# Side-chain preferences of a minibinder against a RimI-like acetylase

The target was a ribosomal protein S18 acetylase RimI-like enzyme from Bacillales. The modelled binding site spanned the face of a helix, several strands and the adjoining loops.

Target sequence: MNVKRTLDYVTVAKLNKRVHDQHEQMHPYIFKPYNYDEVKSTFKQLMQNENFLFLLIENEQESIGYAWIEFKYYPENTFMKGYRAVQVHQISISEEEKGKGYGSKLMKEIEQLAQKRNVDVIELDYWYGNDDASKFYEKHGFRNCRDFMMKDLKADVD

The starting minibinder had 83 residues: PTLPEQMAWLKRQIRRMERELRKSPANGNYQGMKGLVRQAKKLYRELEANQGDPARAAELVADTRATVQIFFALLSGRTLGGL

The two are predicted to dock like this:
């Protein structure tokens, strides 16, 4: 297993399809169908931003998954302490390679990068109903801090 | 839309991005947003310099548009796909 920084937005866009399709299946009123050209253009621009870091995990010949992370600083305000974080924006492993330790290896690399930067926390949110993600994050020591909830008001009236 | 119309729209969006960034110093995405402003401005200057090359201009329009979209997603806190 090899983890490296990448600027290969073509490969990352292809790896994104699996997680995007899963999101669309679980939340069809939120997510659009996957559009490769638009997704590719988005990752191309994300990778040019110095505040974003993309990691690619590979076996001998194949790209297996990726992570998109950001190093953040949240200043103190009237109500909340300031802190430094690594935010995990996305993490994805190809379906045929799930359960082989690739996700854990990628997360451990993120933890090492966070420790080198002396941040206070690693933070993320994930879409409700994703049981595999929930179990994976609990295994890696994450705890829930808040819920984001929606109430649909667009039902037809009378 | 024509290239001049697309460029005018992009220029307006970049000015809006600059305005929103100034209003948002405490936003958790501030540094990412600041980087996107610099990036969009660089792409727009390249677009101005390459208007006579239709293929390159179209690529730069797409790149600049994607950059604008990312900025406003971060500003609103709306995820780009998420986890």
């Amino acid at each position: 297993m090899n983890v490296k920084r990448t600027l290969d937005y073509v490969t990352v866009a292809k790896l994104n399809k699996r997680v995007h399709d899963q999101h669309e299946q679980m939340h069809p009123y939120i997510f659009k169908p996957y559009n490769y050209d638009e997704v590719k253009s988005t990752f191309k621009q994300l990778m040019q931003n110095e505040n974003f870091l993309f990691l690619l995990i590979e076996n001998e010949q194949e790209s297996i998954g990726y992570a998109w992370i950001e190093f953040k600083y949240y200043p103190e305000n009237t109500f909340m302490k300031g802190y430094r974080a690594v935010q995990v924006h996305q993490i994805s492993i190809s379906e045929e390679e799930k359960g082989k330790g690739y996700g854990s290896k990628l997360m451990k690399e993120i933890e090492q990068l966070a420790q080198k930067r002396n941040v206070d926390v690693i933070e993320l949110d994930y879409w409700y109903g994703n049981d595999d993600a929930s179990k994976f994050y609990e295994k890696h020591g994450f705890r829930n801090c808040r819920d984001f909830m929606m109430k649909d008001l667009k039902a037809d009236v009378d | 839309p024509t290239l001049p119309e697309q460029m005018a729209w992009l220029k307006r969006q970049i000015r809006r991005m600059e305005r929103e960034l100034r209003k948002s110093p405490a936003n958790g995405n501030y540094q990412g947003m600041k980087g996107l402003v610099r990036q969009a401005k660089k792409l727009y200057r390249e677009l101005e310099a390459n208007q006579g090359d239709p293929a390159r201009a179209a690529e730069l329009v797409a790149d600049t548009r994607a950059t604008v979209q990312i900025f406003f997603a971060l500003l609103s806190g709306r995820t780009l796909g998420g986890l």

All structures and effects on binding described here were predicted by computation, and none was measured experimentally. Each variant was made from and compared with the best design up to that point, termed the parent.

## The C-terminal tail and helix 3

The first variant combined Asp63 to Ile with Leu83 to Tyr. Asp63, in binder helix 3, had formed a salt bridge with target Lys44 and a hydrogen bond with Gln45, while the terminal Leu83 lay against the target's Val88–Ile91 strand and Leu124–Tyr126 loop. Predicted binding was far weaker. The variant could not be placed reliably on the target, and neither mutation could be singled out as the cause.

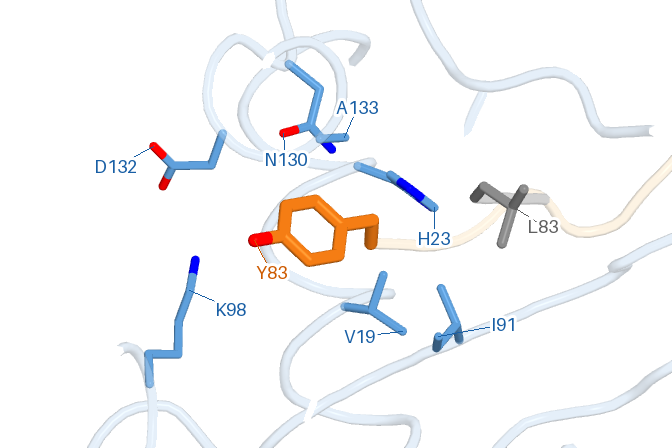
Leu83 to Tyr, overlaid on the parent's pose, with the old side chain in gray, the new one in orange and target residues, including Val19, His23 and Ile91, in blue. Only one of the repeated predictions is pictured each time, with dashes for its possible hydrogen bonds; the description keeps to bonds found in a majority of the models.

Leu83 to Asn, made alone, put a small amide where leucine had rested between that strand and loop. The mutation was predicted to be advantageous, and this variant became the parent. Asn83 kept its main-chain hydrogen bonds to target His23 and Trp127, and its side chain added bonds to the backbone of Val88, His89, Ile91 and Asp125. The pocket probably rewarded an amide, which can both donate and accept hydrogen bonds, because it held backbone groups that leucine could not satisfy.

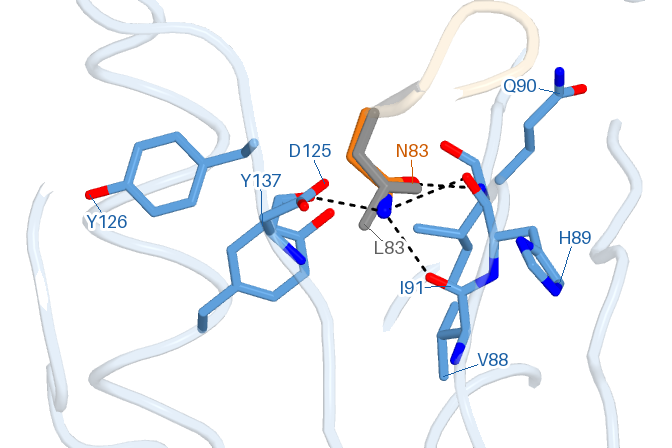
Leu83 to Asn among target residues Val88 through Ile91, Asp125 and Tyr126.

Leu80 to Ile was then paired with Asn83 to Met. Binder Leu80 had touched target Trp68 and bonded through its backbone to Gln90, while Asn83 held the polar network just described. The pair brought a predicted loss. Ile80 reproduced the leucine contacts, whereas Met83 packed into the pocket without side-chain hydrogen bonds and lost the main-chain bond to Trp127. Some contacts with target Gln45 and Trp127 also lapsed elsewhere. Methionine seemed the likelier cause, although it was not tested alone.

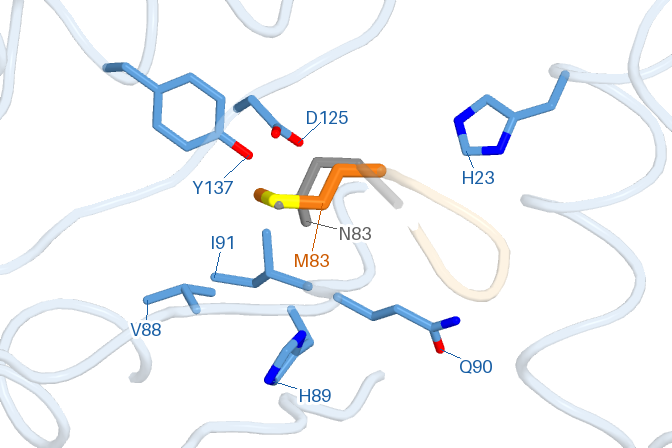
Asn83 to Met, with target His23, Val88 through Ile91 and Tyr137.

In helix 3, Ala66 to Asp and Ile70 to Gln altered residues facing the target helix, where Ala66 had met Ser41 and Ile70 had nestled against Thr42, Gln45 and Leu46. Together they were predicted to be severely damaging, and no dependable binding mode emerged. Burying charged or polar groups at a closely packed surface may have been costly.

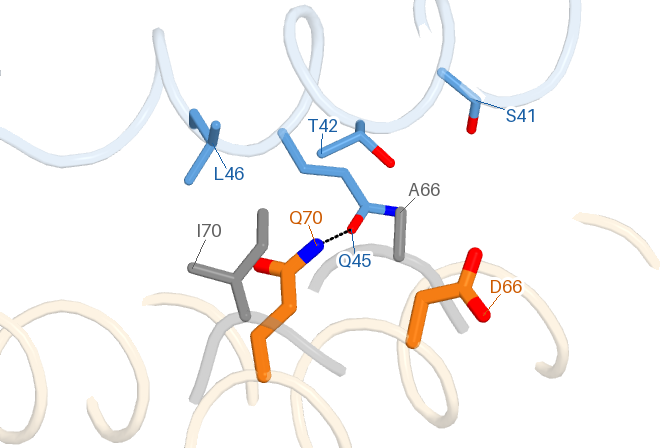
Ala66 to Asp and Ile70 to Gln opposite target Ser41, Thr42, Gln45 and Leu46.

## Polar contacts and the loop before helix 2

Asn29 to Glu changed a residue in the loop before binder helix 2 that had hydrogen-bonded to target Lys72. Predicted affinity was lower. Despite its complementary charge, Glu29 only grazed the lysine, and the links from binder Gln31 to target Asn51 and from binder Arg38 to target Glu50 disappeared. The target's nearby Glu70 may have made this an unfavorable place for another carboxylate.

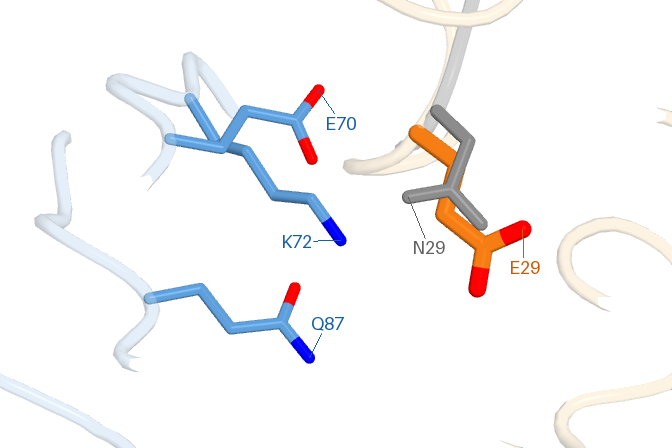
Asn29 to Glu near target Glu70, Lys72 and Gln87.

Asn83 to Lys exchanged the amide bonded to the pocket's backbone for a long, positively charged side chain. This variant was inferior by the score. Lys83 formed a salt bridge with target Asp125 and still bonded to the backbone of Val88, His89 and Asp125, but the hydrogen bonds to Ile91 and Trp127 were gone. Charge pairing apparently did not make up for asparagine's closer fit.

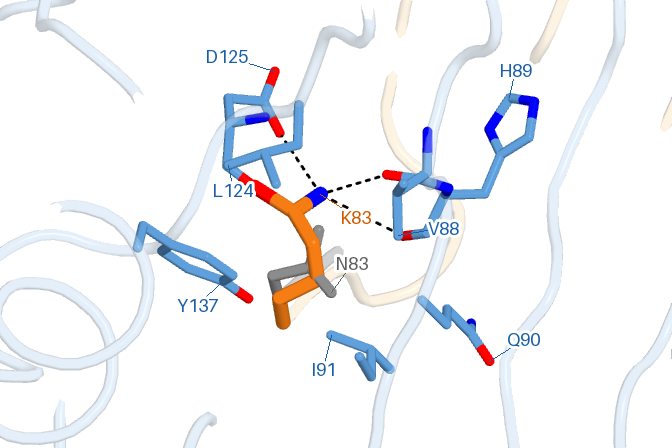
Asn83 to Lys, with target Val88, His89, Leu124 and Asp125.

Thr67 to Gln lengthened a helix 3 side chain that had shared a hydrogen bond with target Gln45. A large predicted loss followed, leaving the complex too uncertain for its contacts to be read. Since glutamine can also form hydrogen bonds, a lack of room between the helices was a plausible explanation.

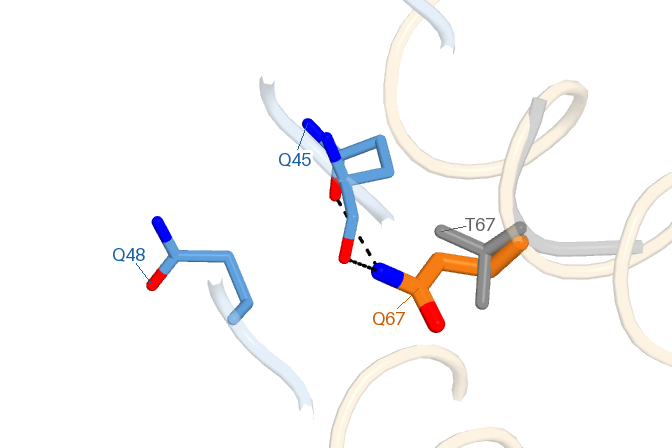
Thr67 to Gln beside target Gln45 and Gln48.

In helix 2, Arg38 to Lys preserved the charge of a residue that had formed a salt bridge with target Glu50. The mutation was predicted to be tolerated, with little change, and the parent was retained. Lys38 scarcely reached the glutamate, which suggested that this bridge contributed little.

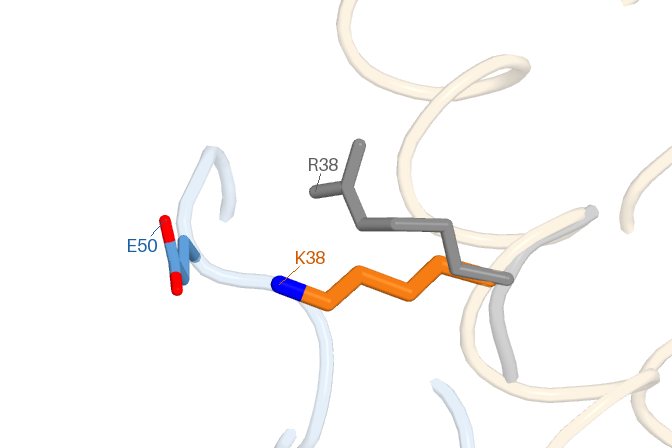
Arg38 to Lys and target Glu50.

Ala26 to Phe enlarged a binder loop residue that had made only glancing contact with target Pro75. Predicted binding was essentially unchanged, so the mutation was not carried forward. The ring did settle against Pro75, but that added contact brought no evident benefit.

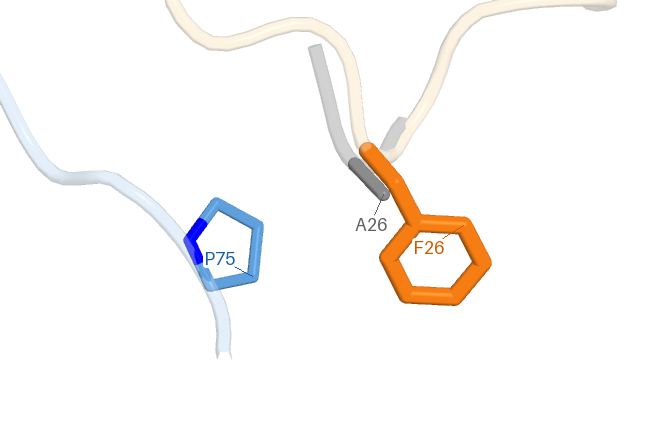
Ala26 to Phe next to target Pro75.

## The helical face and the terminal pocket

Ile70 to Gln appeared again, now with Gly81 to Met. Ile70 had packed against the target helix, and Gly81 in the tail had offered backbone hydrogen bonds to target His23 and Trp127. Predicted affinity was much lower, and the model gave no trustworthy arrangement of the complex. Either reduced nonpolar packing at position 70 or crowding at position 81 could have been responsible.

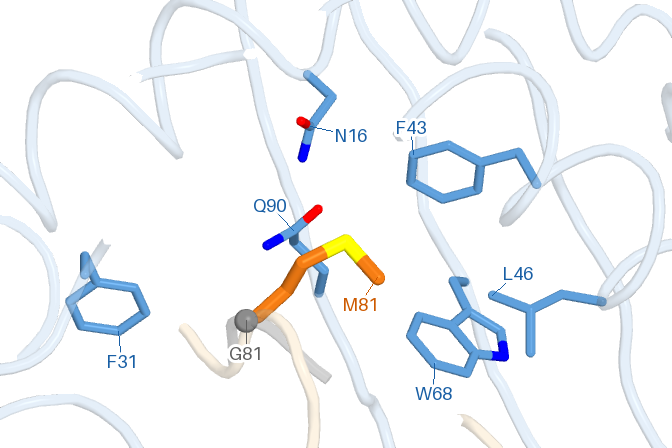
Gly81 to Met, with target Phe31, Phe43, Trp68 and Gln90.

Ile70 to Thr changed only the residue lying against target Thr42, Gln45 and Leu46. On its own, it was predicted to be highly damaging. No reliable complex was obtained. Threonine keeps isoleucine's branching but is smaller and more polar, so this patch probably depended on hydrophobic bulk, a reading consistent with both variants that contained Gln70.

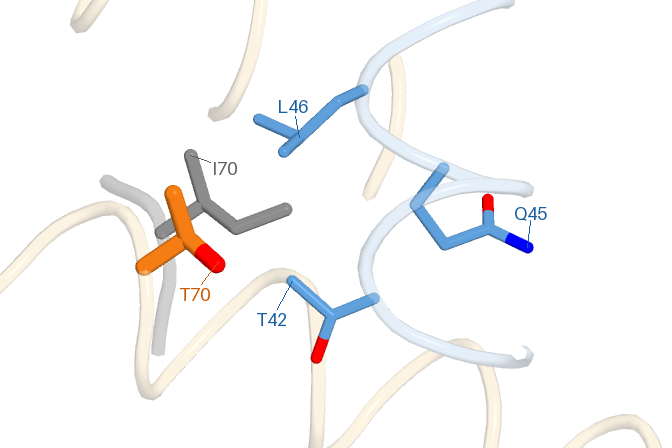
Ile70 to Thr facing target Thr42, Gln45 and Leu46.

Asn83 to Phe substituted an aromatic ring for the amide that linked the target's strand and loop. Predicted binding was weaker. Phe83 leaned on target Val19, His23 and Gln90 instead, and the tail's contacts shifted: Gly82 gained a backbone bond to target Trp127, but Gly81 lost its hydrogen bonds and Thr79 its packing. The ring was probably too bulky and nonpolar to sit as asparagine had.

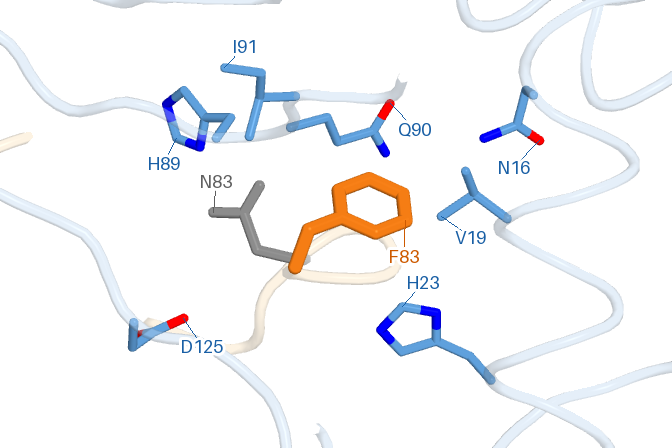
Asn83 to Phe, with target Val19, His23, Gln90 and Asp125.

Thr67 to Ser removed a methyl group from the residue hydrogen-bonded to target Gln45. The variant was about level with the parent by the score and did not replace it. Ser67 kept the bond, and modest rearrangements nearby added contacts with target Asn49 and Gln45 while breaking the bond from binder Asp63 to Gln45. Set beside the glutamine result, this pointed to a preference for a short hydroxyl-bearing side chain.

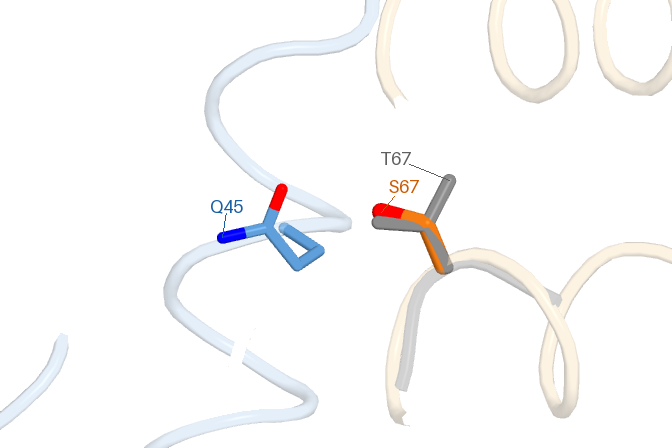
Thr67 to Ser alongside target Gln45.

Asn83 to Ile introduced a branched hydrocarbon where the parent bonded to the backbone of target Val88, His89, Ile91 and Asp125. It was predicted to be damaging. Ile83 retained only packing against Gln90, and the distant bridge from binder Arg38 to target Glu50 was also absent. As with the other nonpolar residues at this position, the missing hydrogen bonds offered the simplest explanation.

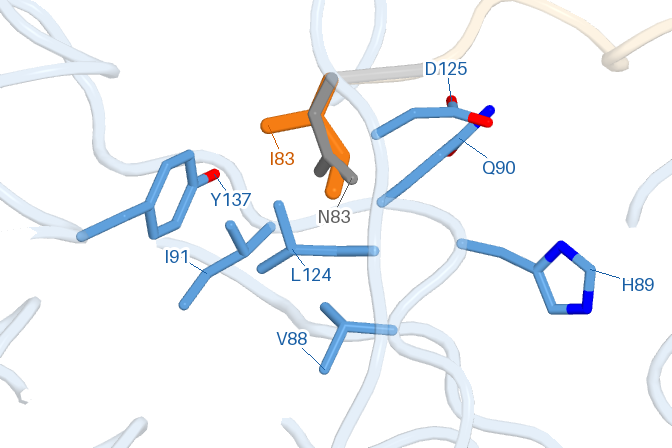
Asn83 to Ile among target Val88 through Ile91, Leu124 and Asp125.

## The surface around target Glu70 and the flanks of the tail

Asn29 to His placed an imidazole ring at the binder position that had hydrogen-bonded to target Lys72. The result was a large predicted gain, and this variant, which also carried Asn83, became the parent. His29 bonded to target Glu70 and lay against both Glu70 and Lys72. Binder Gly28 gained a backbone-to-backbone bond with target Tyr73, and binder Ala26 and Leu74 packed against Pro75 and Phe52 respectively, although the Arg38 salt bridge was lost. By combining a flat surface with a hydrogen-bond donor, histidine may have seated the whole loop more closely on the target strand.

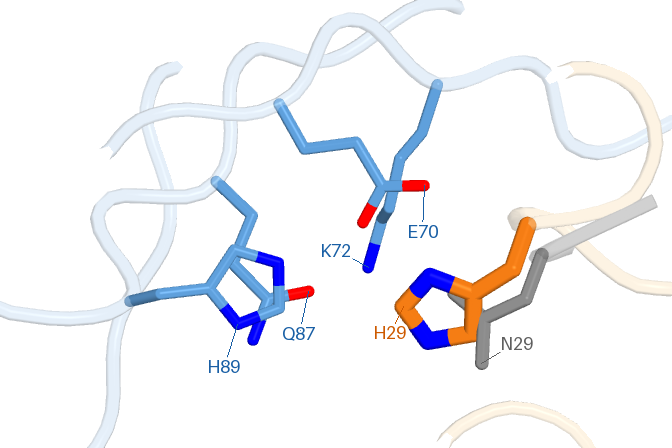
Asn29 to His, with target Glu70, Lys72, Gln87 and His89.

Gly32 to Ser and Thr79 to Pro were introduced together. Gly32, in binder helix 2, had made a backbone hydrogen bond to target Asn49, and Thr79 had rested on target Trp127. Predicted affinity was higher, and both mutations passed into the new parent. Ser32 kept the backbone bond, added hydrogen bonds to target Asn51 and Glu70 and touched Phe52, while Pro79 remained against Trp127. Binder Gln31 and Leu74 gave up their contacts with Asn51 and Phe52. The serine hydroxyl may have filled a polar gap and proline may have stiffened the tail, but their contributions were not separated.

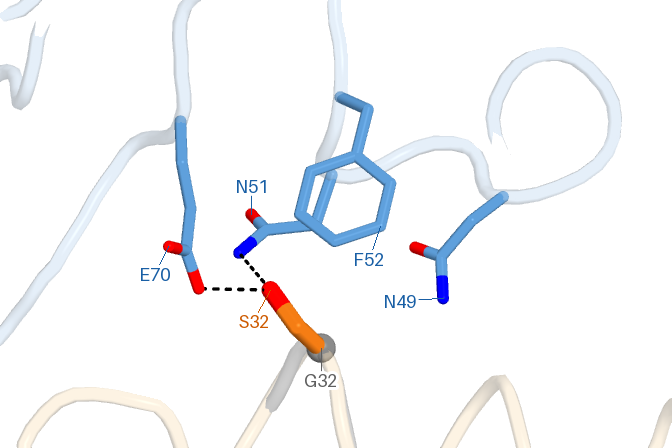
Gly32 to Ser amid target Asn49, Asn51, Phe52 and Glu70.

His29 to Arg replaced the ring that bonded to target Glu70 and lay against Lys72. Relative to the parent, predicted binding was weaker. Arg29 formed a salt bridge with Glu70 and a hydrogen bond with target Gln87, but also brought its positive charge close to Lys72. Together with the glutamate variant, this suggested that a fully charged residue of either sign met repulsion from one member of the Glu70–Lys72 pair.

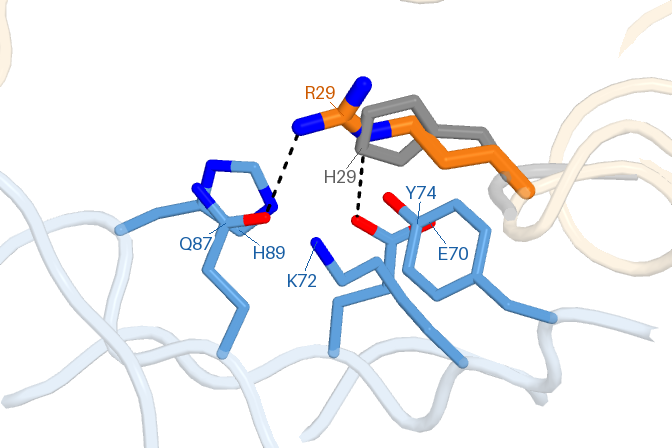
His29 to Arg near target Glu70, Lys72, Tyr74 and Gln87.

Ala26 to Leu was combined with Gly82 to Tyr. In the parent, Ala26 sat against target Pro75 and the Gly82 backbone bonded to target His23. The combination was inferior by the score. Leu26 still met Pro75, while Tyr82 kept the His23 bond, added bonds to target Asn16 and His89, and packed against Val19, His20, His23, Phe31 and Gln90. These more extensive contacts did not explain the predicted loss, which could not be assigned to either mutation.

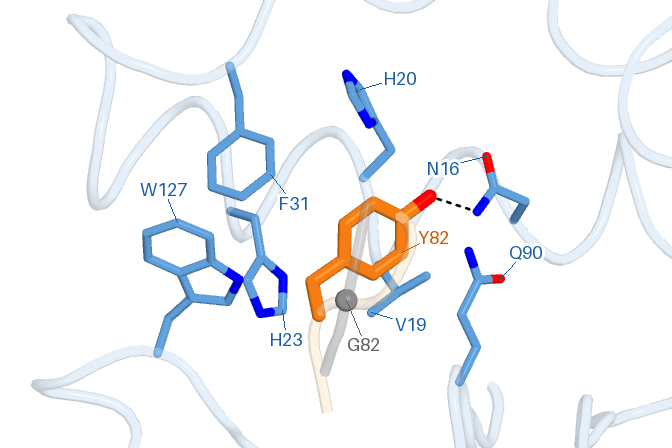
Gly82 to Tyr, with target Asn16, Val19, His20, His23 and Phe31.

## The interface as a whole

The best design carried Asn29 to His, Gly32 to Ser, Thr79 to Pro and Leu83 to Asn. Its predicted binding was far stronger than that of the starting design, and its interface was modelled with confidence.

Final sequence: PTLPEQMAWLKRQIRRMERELRKSPANGHYQSMKGLVRQAKKLYRELEANQGDPARAAELVADTRATVQIFFALLSGRPLGGN

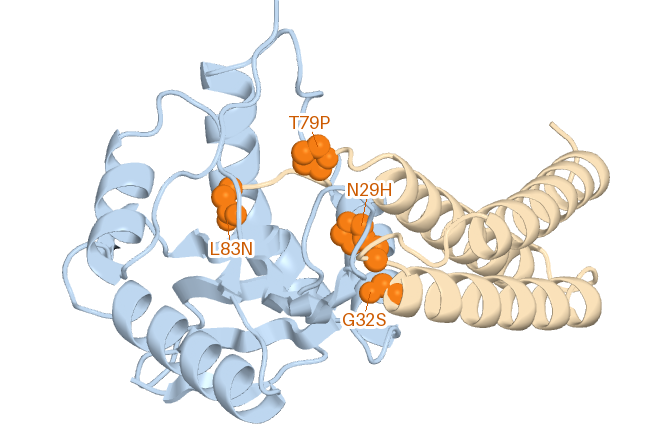
The final complex, with the target in pale blue, the binder in pale orange and the side chains that differ from the start as orange spheres.

The predictions favored a binder that engaged three regions of the target. In the pocket between the Val88–Ile91 strand and the Asp125 loop, they favored asparagine at binder position 83, a compact amide able to bond to the target backbone. Beside target Glu70 and Lys72, they favored histidine at position 29, which could pack and donate a hydrogen bond without needing a full charge. Against the target helix, they favored a hydrophobic isoleucine at position 70 and a small hydroxyl residue, threonine or serine, at position 67. Binder Ser32 and Pro79 added a predicted gain as a pair.

The predictions argued against nonpolar or long side chains at position 83, glutamate or arginine at 29, glutamine at 67 and a smaller, polar residue at 70. Lysine at 38 and phenylalanine at 26 made little difference. Extra bulk or a new salt bridge was not enough to raise predicted affinity, which appeared to depend more on matching each side chain's size and polarity to the target surface around it.